Client: Which surface does this minibinder cover? Its target is a GT4 family protein from Gammaproteobacteria.

Target sequence: MERFASIFSKRFNNVLIAEQINATELAAKAGITIVMSYDYKAARSAPSGYSINKIIKVFPQYTCYLLGLDPKILSKQIILKD

Starting binder: MKIEDMSAEEVKKEMKEIKKENEGNDKVDFLYDFVKSLLEEQDGKYSKEDLELAKKILKQLKKQ

Backbone model:
Amino acid sequence: MERFASIFSKRFNNVLIAEQINATELAAKAGITIVMSYDYKAARSAPSGYSINKIIKVFPQYTCYLLGLDPKILSKQIILKD
Amino acid sequence: MKIEDMSAEEVKKEMKEIKKENEGNDKVDFLYDFVKSLLEEQDGKYSKEDLELAKKILKQLKKQ
Repeated sequence: MERFASIFSKRFNNVLIAEQINATELAAKAGITIVMSYDYKAARSAPSGYSINKIIKVFPQYTCYLLGLDPKILSKQIILKD
Repeated sequence: MKIEDMSAEEVKKEMKEIKKENEGNDKVDFLYDFVKSLLEEQDGKYSKEDLELAKKILKQLKKQ
């Protein structure tokens, strides 16, 4: 069974690729620490609610994707292919 | 009570109950932590859109 941290990491990495940024740049844009950003990229921990809140404020189009929600619940959502 | 009529406190209470009912479920724990952060960690200044997102998360969890 795949851990949630691993599932989130794949989605987090796909957002980095789609936005053409690295984990350091995402950390700067979202206002999370560089350590937090790399932890999520490497699946070392599941994200805190604090970190996700900050990420989706910068990238609202990925809200449903990153939270694992039905994209129909919000407008203008993007679901990236794994 | 209808979810759309809930206050932030009512949403948090319902989310906490779902967490208790799903002990050990990482996704439920993650979504609970996110909703709590969304409604509390912004110095009590969550937007109407934040509350609506929290309600939509609660609604999706109750359908399961």

Consultant: It covers a hydrophobic patch formed by target F4, I52, I56, L67 and L69, with polar N53 and K57 nearby. The binder's second helix lays F30 and F34 on this patch, while its third meets the target from L69 to L74. All structures and binding outcomes here come from computation, not measurement.

Client: Is the effect of binder substitutions K27L/F30I/L38D/K56N on affinity positive, negative, or null?

Consultant: Negative, as predicted, so the starting design remains the reference, our best so far. Binder F30 touches target F4, P47, I52 and L67, whereas I30 reaches only F4. The other substitutions give up contact with target G68 and L74 and loosen it at N53. Reduced hydrophobic coverage is a plausible cause, though no substitution is isolated.

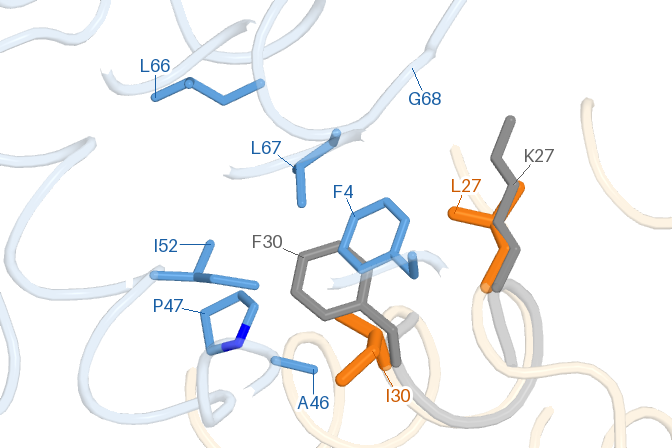
Binder F30I and K27L near target F4, I52, L67 and G68, with old side chains gray, new ones orange and target residues blue. In every panel, a dashed line is a polar contact in that particular model; the discussion ignores those that don't recur across predictions.

Client: Is binding lower or higher after K27I/Q42N/K56F/Q60A?

Consultant: Far lower in the prediction, with no reliable placement of the binder. In the reference, K56 and Q60 on the third helix hydrogen-bond to the backbone of target I73 and D70, respectively. Phenylalanine and alanine side chains cannot do that, which may contribute.

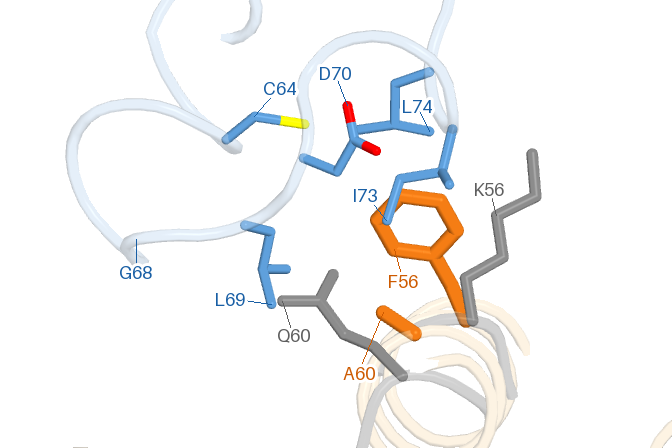
Binder K56F and Q60A beside target L69, D70, I73 and L74.

Client: Is this binder improved by D26S/D33S/S37N/L38Y?

Consultant: It appears not; predicted binding worsens. All four sit on the second helix. Binder D33 and S37 hydrogen-bond to the backbone of target G49 and Y50, and their replacements lose both bonds. Position 26 still grazes target F4 and position 38 still rests on N53, so the lost bonds are the likelier explanation.

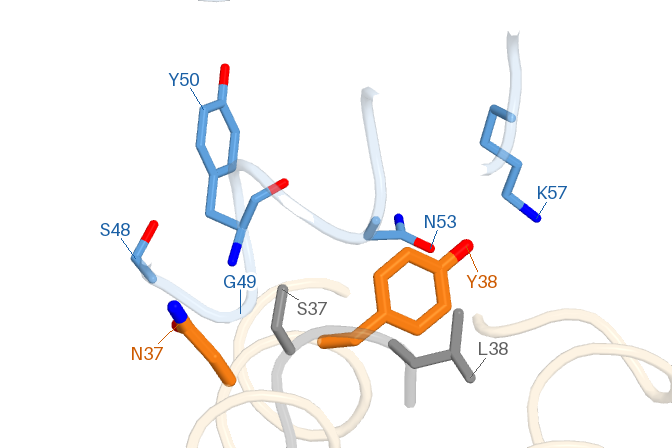
Binder S37N and L38Y with target G49, Y50 and N53.

Client: Is D33E/Q60R harmful or helpful?

Consultant: Harmful, the prediction suggests. Binder E33 keeps the charge but loses the bond to target G49, while R60 loses the bond to D70 and only brushes L69. Both side chains are longer, and may overshoot backbone groups that have little freedom to follow.

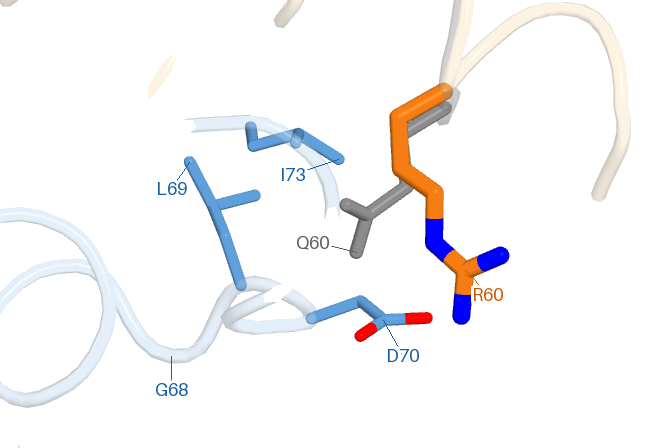
Binder Q60R next to target L69 and D70.

Client: Up, down, or flat: binding after L53Y?

Consultant: Predicted to go sharply down. Binder L53, on the third helix, rests against target T63, and with tyrosine there is no trustworthy bound arrangement. A bulky ring with a polar tip may not fit the space leucine occupies.

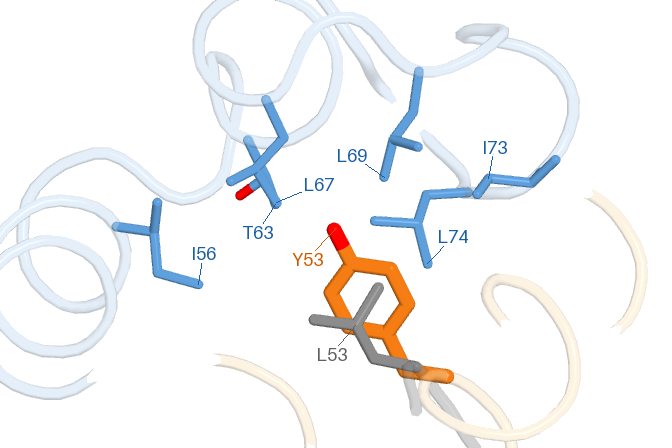
Binder L53Y among target T63, L67, L69 and L74.

Client: How would K27I/D50E change the interaction with the target?

Consultant: It is predicted to strengthen it, making this candidate the reference. Binder I27 stays on target F4 but drops the bond to G68. E50 loses the salt bridge to target K57, and binder L53 leaves T63, while binder E41 gains a hydrogen bond to N53. Isoleucine may suit the aromatic F4, but these contacts do not clearly explain the gain.

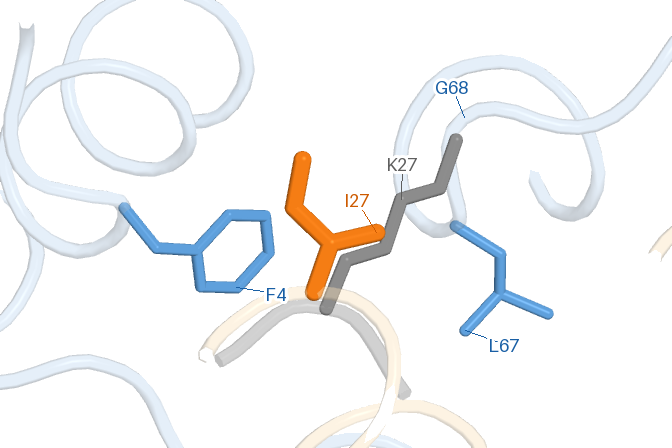
Binder K27I beside target F4, L67 and G68.

Client: Is the effect of L31A/D33N/E50D/Q60E positive, negative, or null?

Consultant: Strongly negative by prediction, and the binder's position becomes uncertain. Alanine shortens binder L31, which contacts target L67 in the reference. Q60E puts a negative charge where glutamine bonds to the backbone of target G68 and D70, and removes a hydrogen-bond donor. Either could matter, as could the other two substitutions.

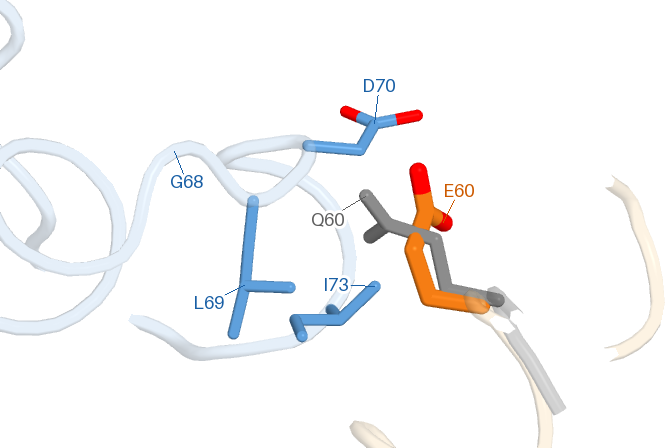
Binder Q60E near target G68, L69 and D70.

Client: Is binding lower or higher after D26E?

Consultant: Higher, as modelled, and E26 joins the reference. Binder D26, early in the second helix, only skims target F4. Glutamate lies against that residue and hydrogen-bonds to its backbone. Since the charge is unchanged, the extra methylene probably supplies the needed reach.

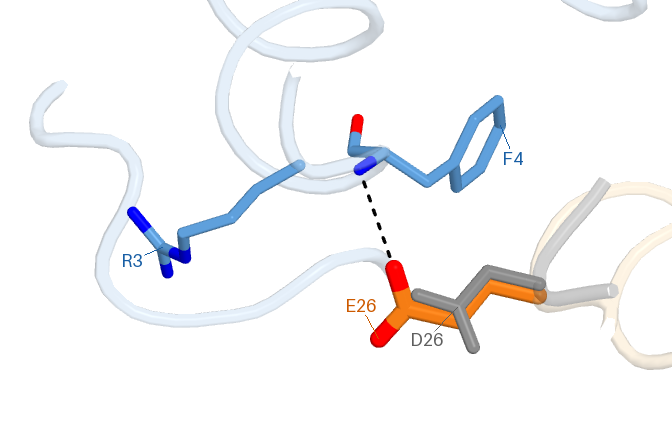
Binder D26E with target R3 and F4.

Client: Is the binder improved by K56F?

Consultant: It appears not; predicted binding worsens greatly, with no dependable docked structure. Binder K56 lies along target I73 and bonds to its backbone. Lysine offers a flexible hydrocarbon stem ending in a donor, and a rigid, nonpolar ring seems a poor replacement.

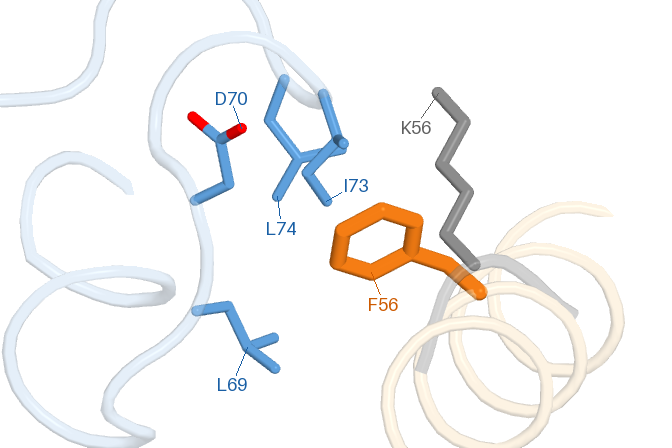
Binder K56F beside target I73 and L74.

Client: Is F30L harmful or helpful?

Consultant: Harmful, according to the prediction. In this reference, binder F30 spans target F4, F8, P47, I52 and L67. Leucine loses F8 and I52, and a new hydrogen bond from binder S37 to target N53 evidently does not compensate. Being hydrophobic seems insufficient here without the right reach.

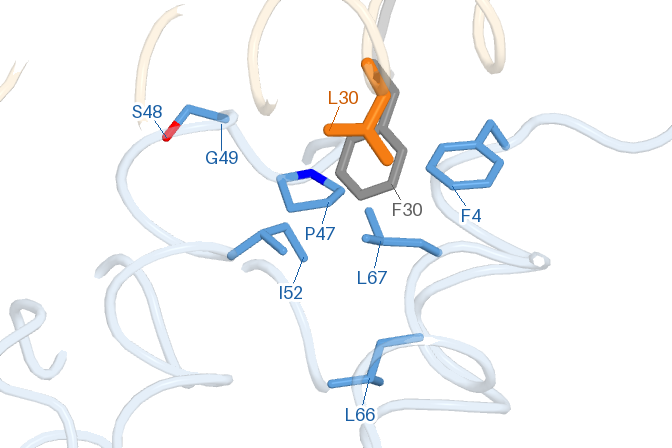
Binder F30L among target F4, P47, I52 and L67.

Client: Up, down, or flat after E21K/N25D/F30M/E41G?

Consultant: Predicted binding goes up, so all four carry forward into the reference. Binder M30 gives up target F8 and P47 but holds F4, L67 and, unlike leucine, I52. Binder positions 21, in the first helix, and 25, in a loop, make no lasting target contact before or after, and G41 removes a loop salt bridge to target K57. Binder D33 trades its G49 bond for contact with target Y50, F34 gains target G49, and S37 leaves G49 and bonds to N53. Flexible methionine may let the helix settle differently, but credit belongs to the set.

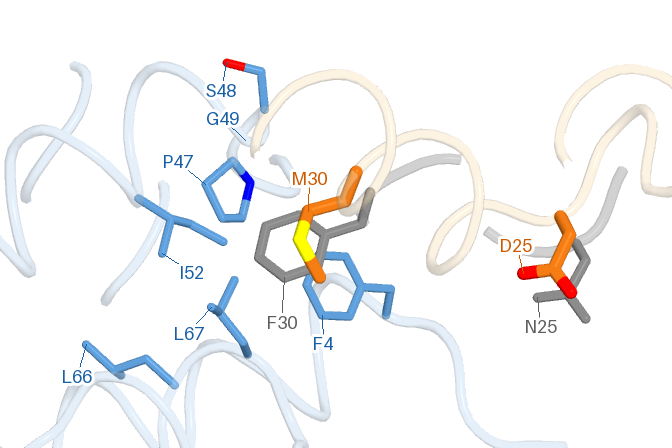
Binder F30M and N25D, with target F4, I52 and L67.

Client: How would K36V/S37W change the interaction?

Consultant: It is expected to weaken it. Tryptophan lies on target G49 and Y50 but forfeits serine's hydrogen bond to N53, and V36 loses a marginal touch on Y50. Binder D33 and F34 lose target Y50 and G49, respectively, although E26 picks up R3. The large ring may displace its neighbours.

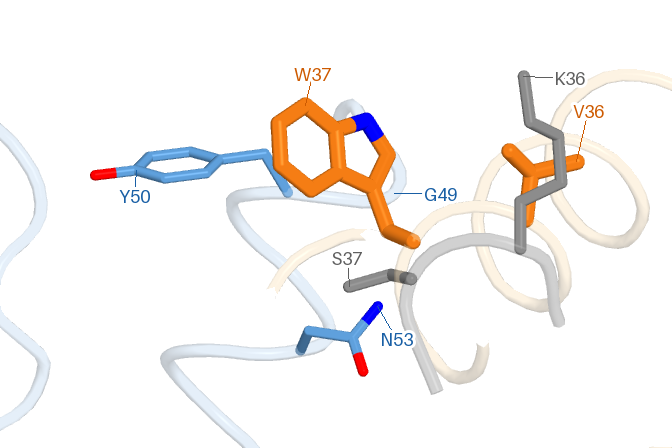
Binder S37W and K36V near target G49, Y50 and N53.

Client: Is the effect of M30I/F34K/L53N/I57V positive, negative, or null?

Consultant: Very negative, as computed, leaving no credible binding geometry. In the reference, binder M30 and F34 cover target I52 and L67, L53 meets L74, and I57 meets L69. Burying a charged lysine and a polar asparagine in this greasy face is probably costly, though the four effects cannot be separated.

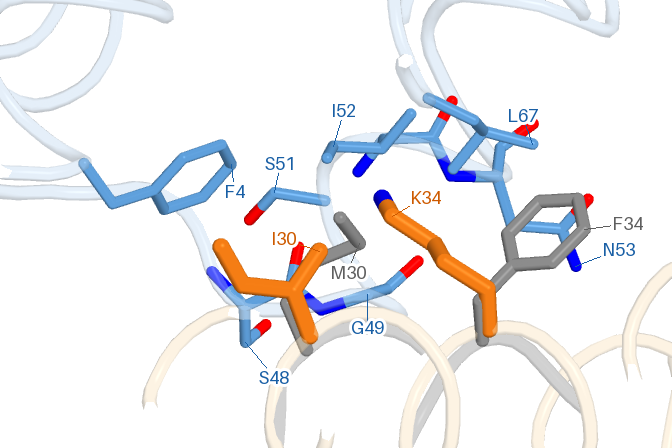
Binder M30I and F34K, laid onto the reference's pose, with target F4, I52, N53 and L67.

Client: Is binding lower or higher after M30L/D33Y/F34L/K36Y?

Consultant: Much lower, by prediction. Binder L30 touches target F4 and S48 but misses I52 and L67, L34 misses I56, and neither tyrosine makes firm contact. Binder E26 also loses its bond to target F4, and I57 leaves L69. Despite new contacts at target N53 and T63, thinner coverage of the hydrophobic patch likely dominates.

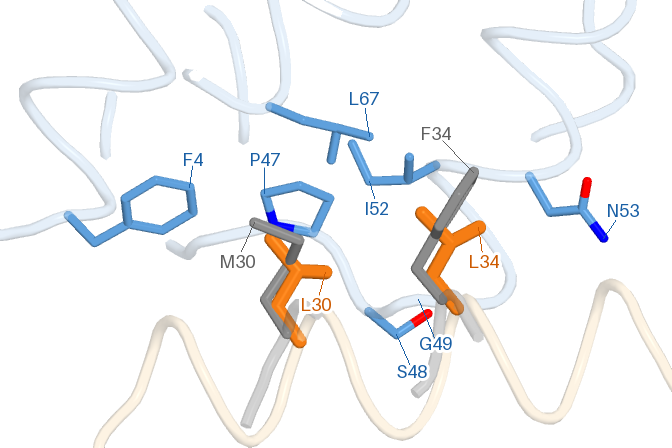
Binder F34L and M30L among target F4, S48, I52 and L67.

Client: Is the binder improved by L38H?

Consultant: It appears not; modelled binding worsens. Binder L38 only grazes target N53 and K57. Histidine gains a hydrogen bond to N53, but the salt bridge from binder E50 to target K57, present in this reference, disappears. The new bond may be worth less than what it disturbs.

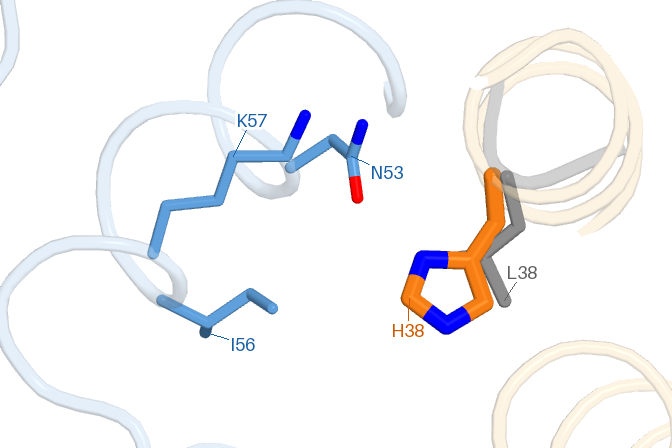
Binder L38H beside target N53, I56 and K57.

Client: On the current reference, is L53Y harmful or helpful?

Consultant: Very harmful, the prediction indicates. Leucine and tyrosine both contact target L74, so the contacts do not explain it. A large penalty on two different references suggests that the position itself tolerates tyrosine poorly.

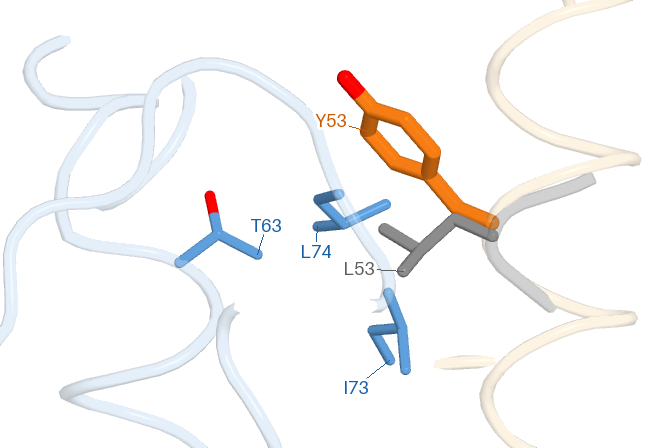
Binder L53Y with target T63, I73 and L74.

Client: Up, down, or flat: binding after F34I?

Consultant: Steeply down, as predicted. Binder F34 reaches target G49, I52, N53, I56 and L67, while isoleucine keeps only I52 and L67. Binder I27, L31 and D33 lose their contacts too, although L38 and L53 gain target N53 and T63. The broad ring probably helps seat the whole second helix.

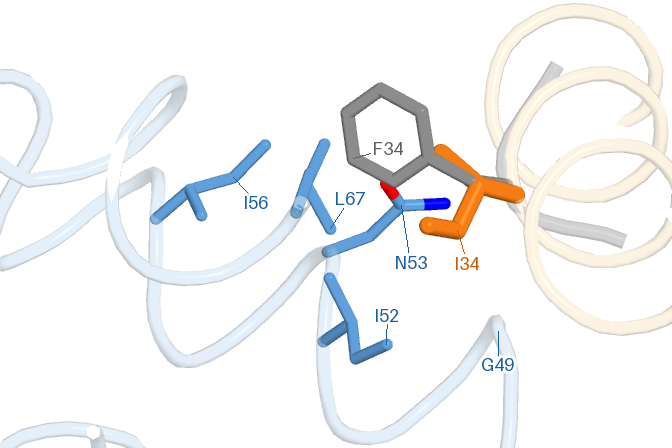
Binder F34I among target G49, I52, N53, I56 and L67.

Client: Which candidate is best overall?

Consultant: The one carrying E21K/N25D/D26E/K27I/F30M/E41G/D50E. It is predicted to bind far better than the start, with a confidently modelled interface.

Final sequence: MKIEDMSAEEVKKEMKEIKKKNEGDEIVDMLYDFVKSLLEGQDGKYSKEELELAKKILKQLKKQ

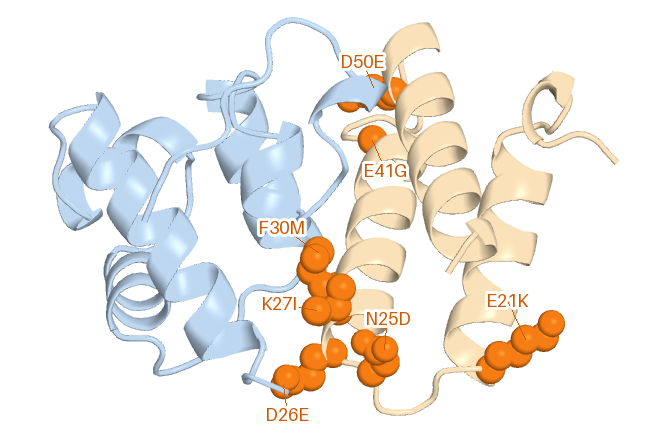
The whole final complex, with the target pale blue, the binder pale orange and side chains that differ from the start as orange spheres.

Client: What does this target want from a binder?

Consultant: The predictions favor a hydrophobic centre on the binder's second helix: phenylalanine at 34 and a side chain at 30 that reaches target I52, as methionine and phenylalanine do. Binder I27, L31, L53 and I57 extend that face over target F4, L67, L74 and L69.

Around it they favor polar side chains of suitable length. Binder E26, the only gain isolated by a single substitution, reaches the backbone of target F4, while K56 and Q60 reach that of I73 and D70. A small S37 bonds to target N53, D33 lies on Y50, and E50 pairs with K57.

Single substitutions argue against leucine at binder position 30, isoleucine at 34, histidine at 38, tyrosine at 53 and phenylalanine at 56. Combined ones warn, less certainly, against bulk at 37, replacing D33, and charge at 34 or 60.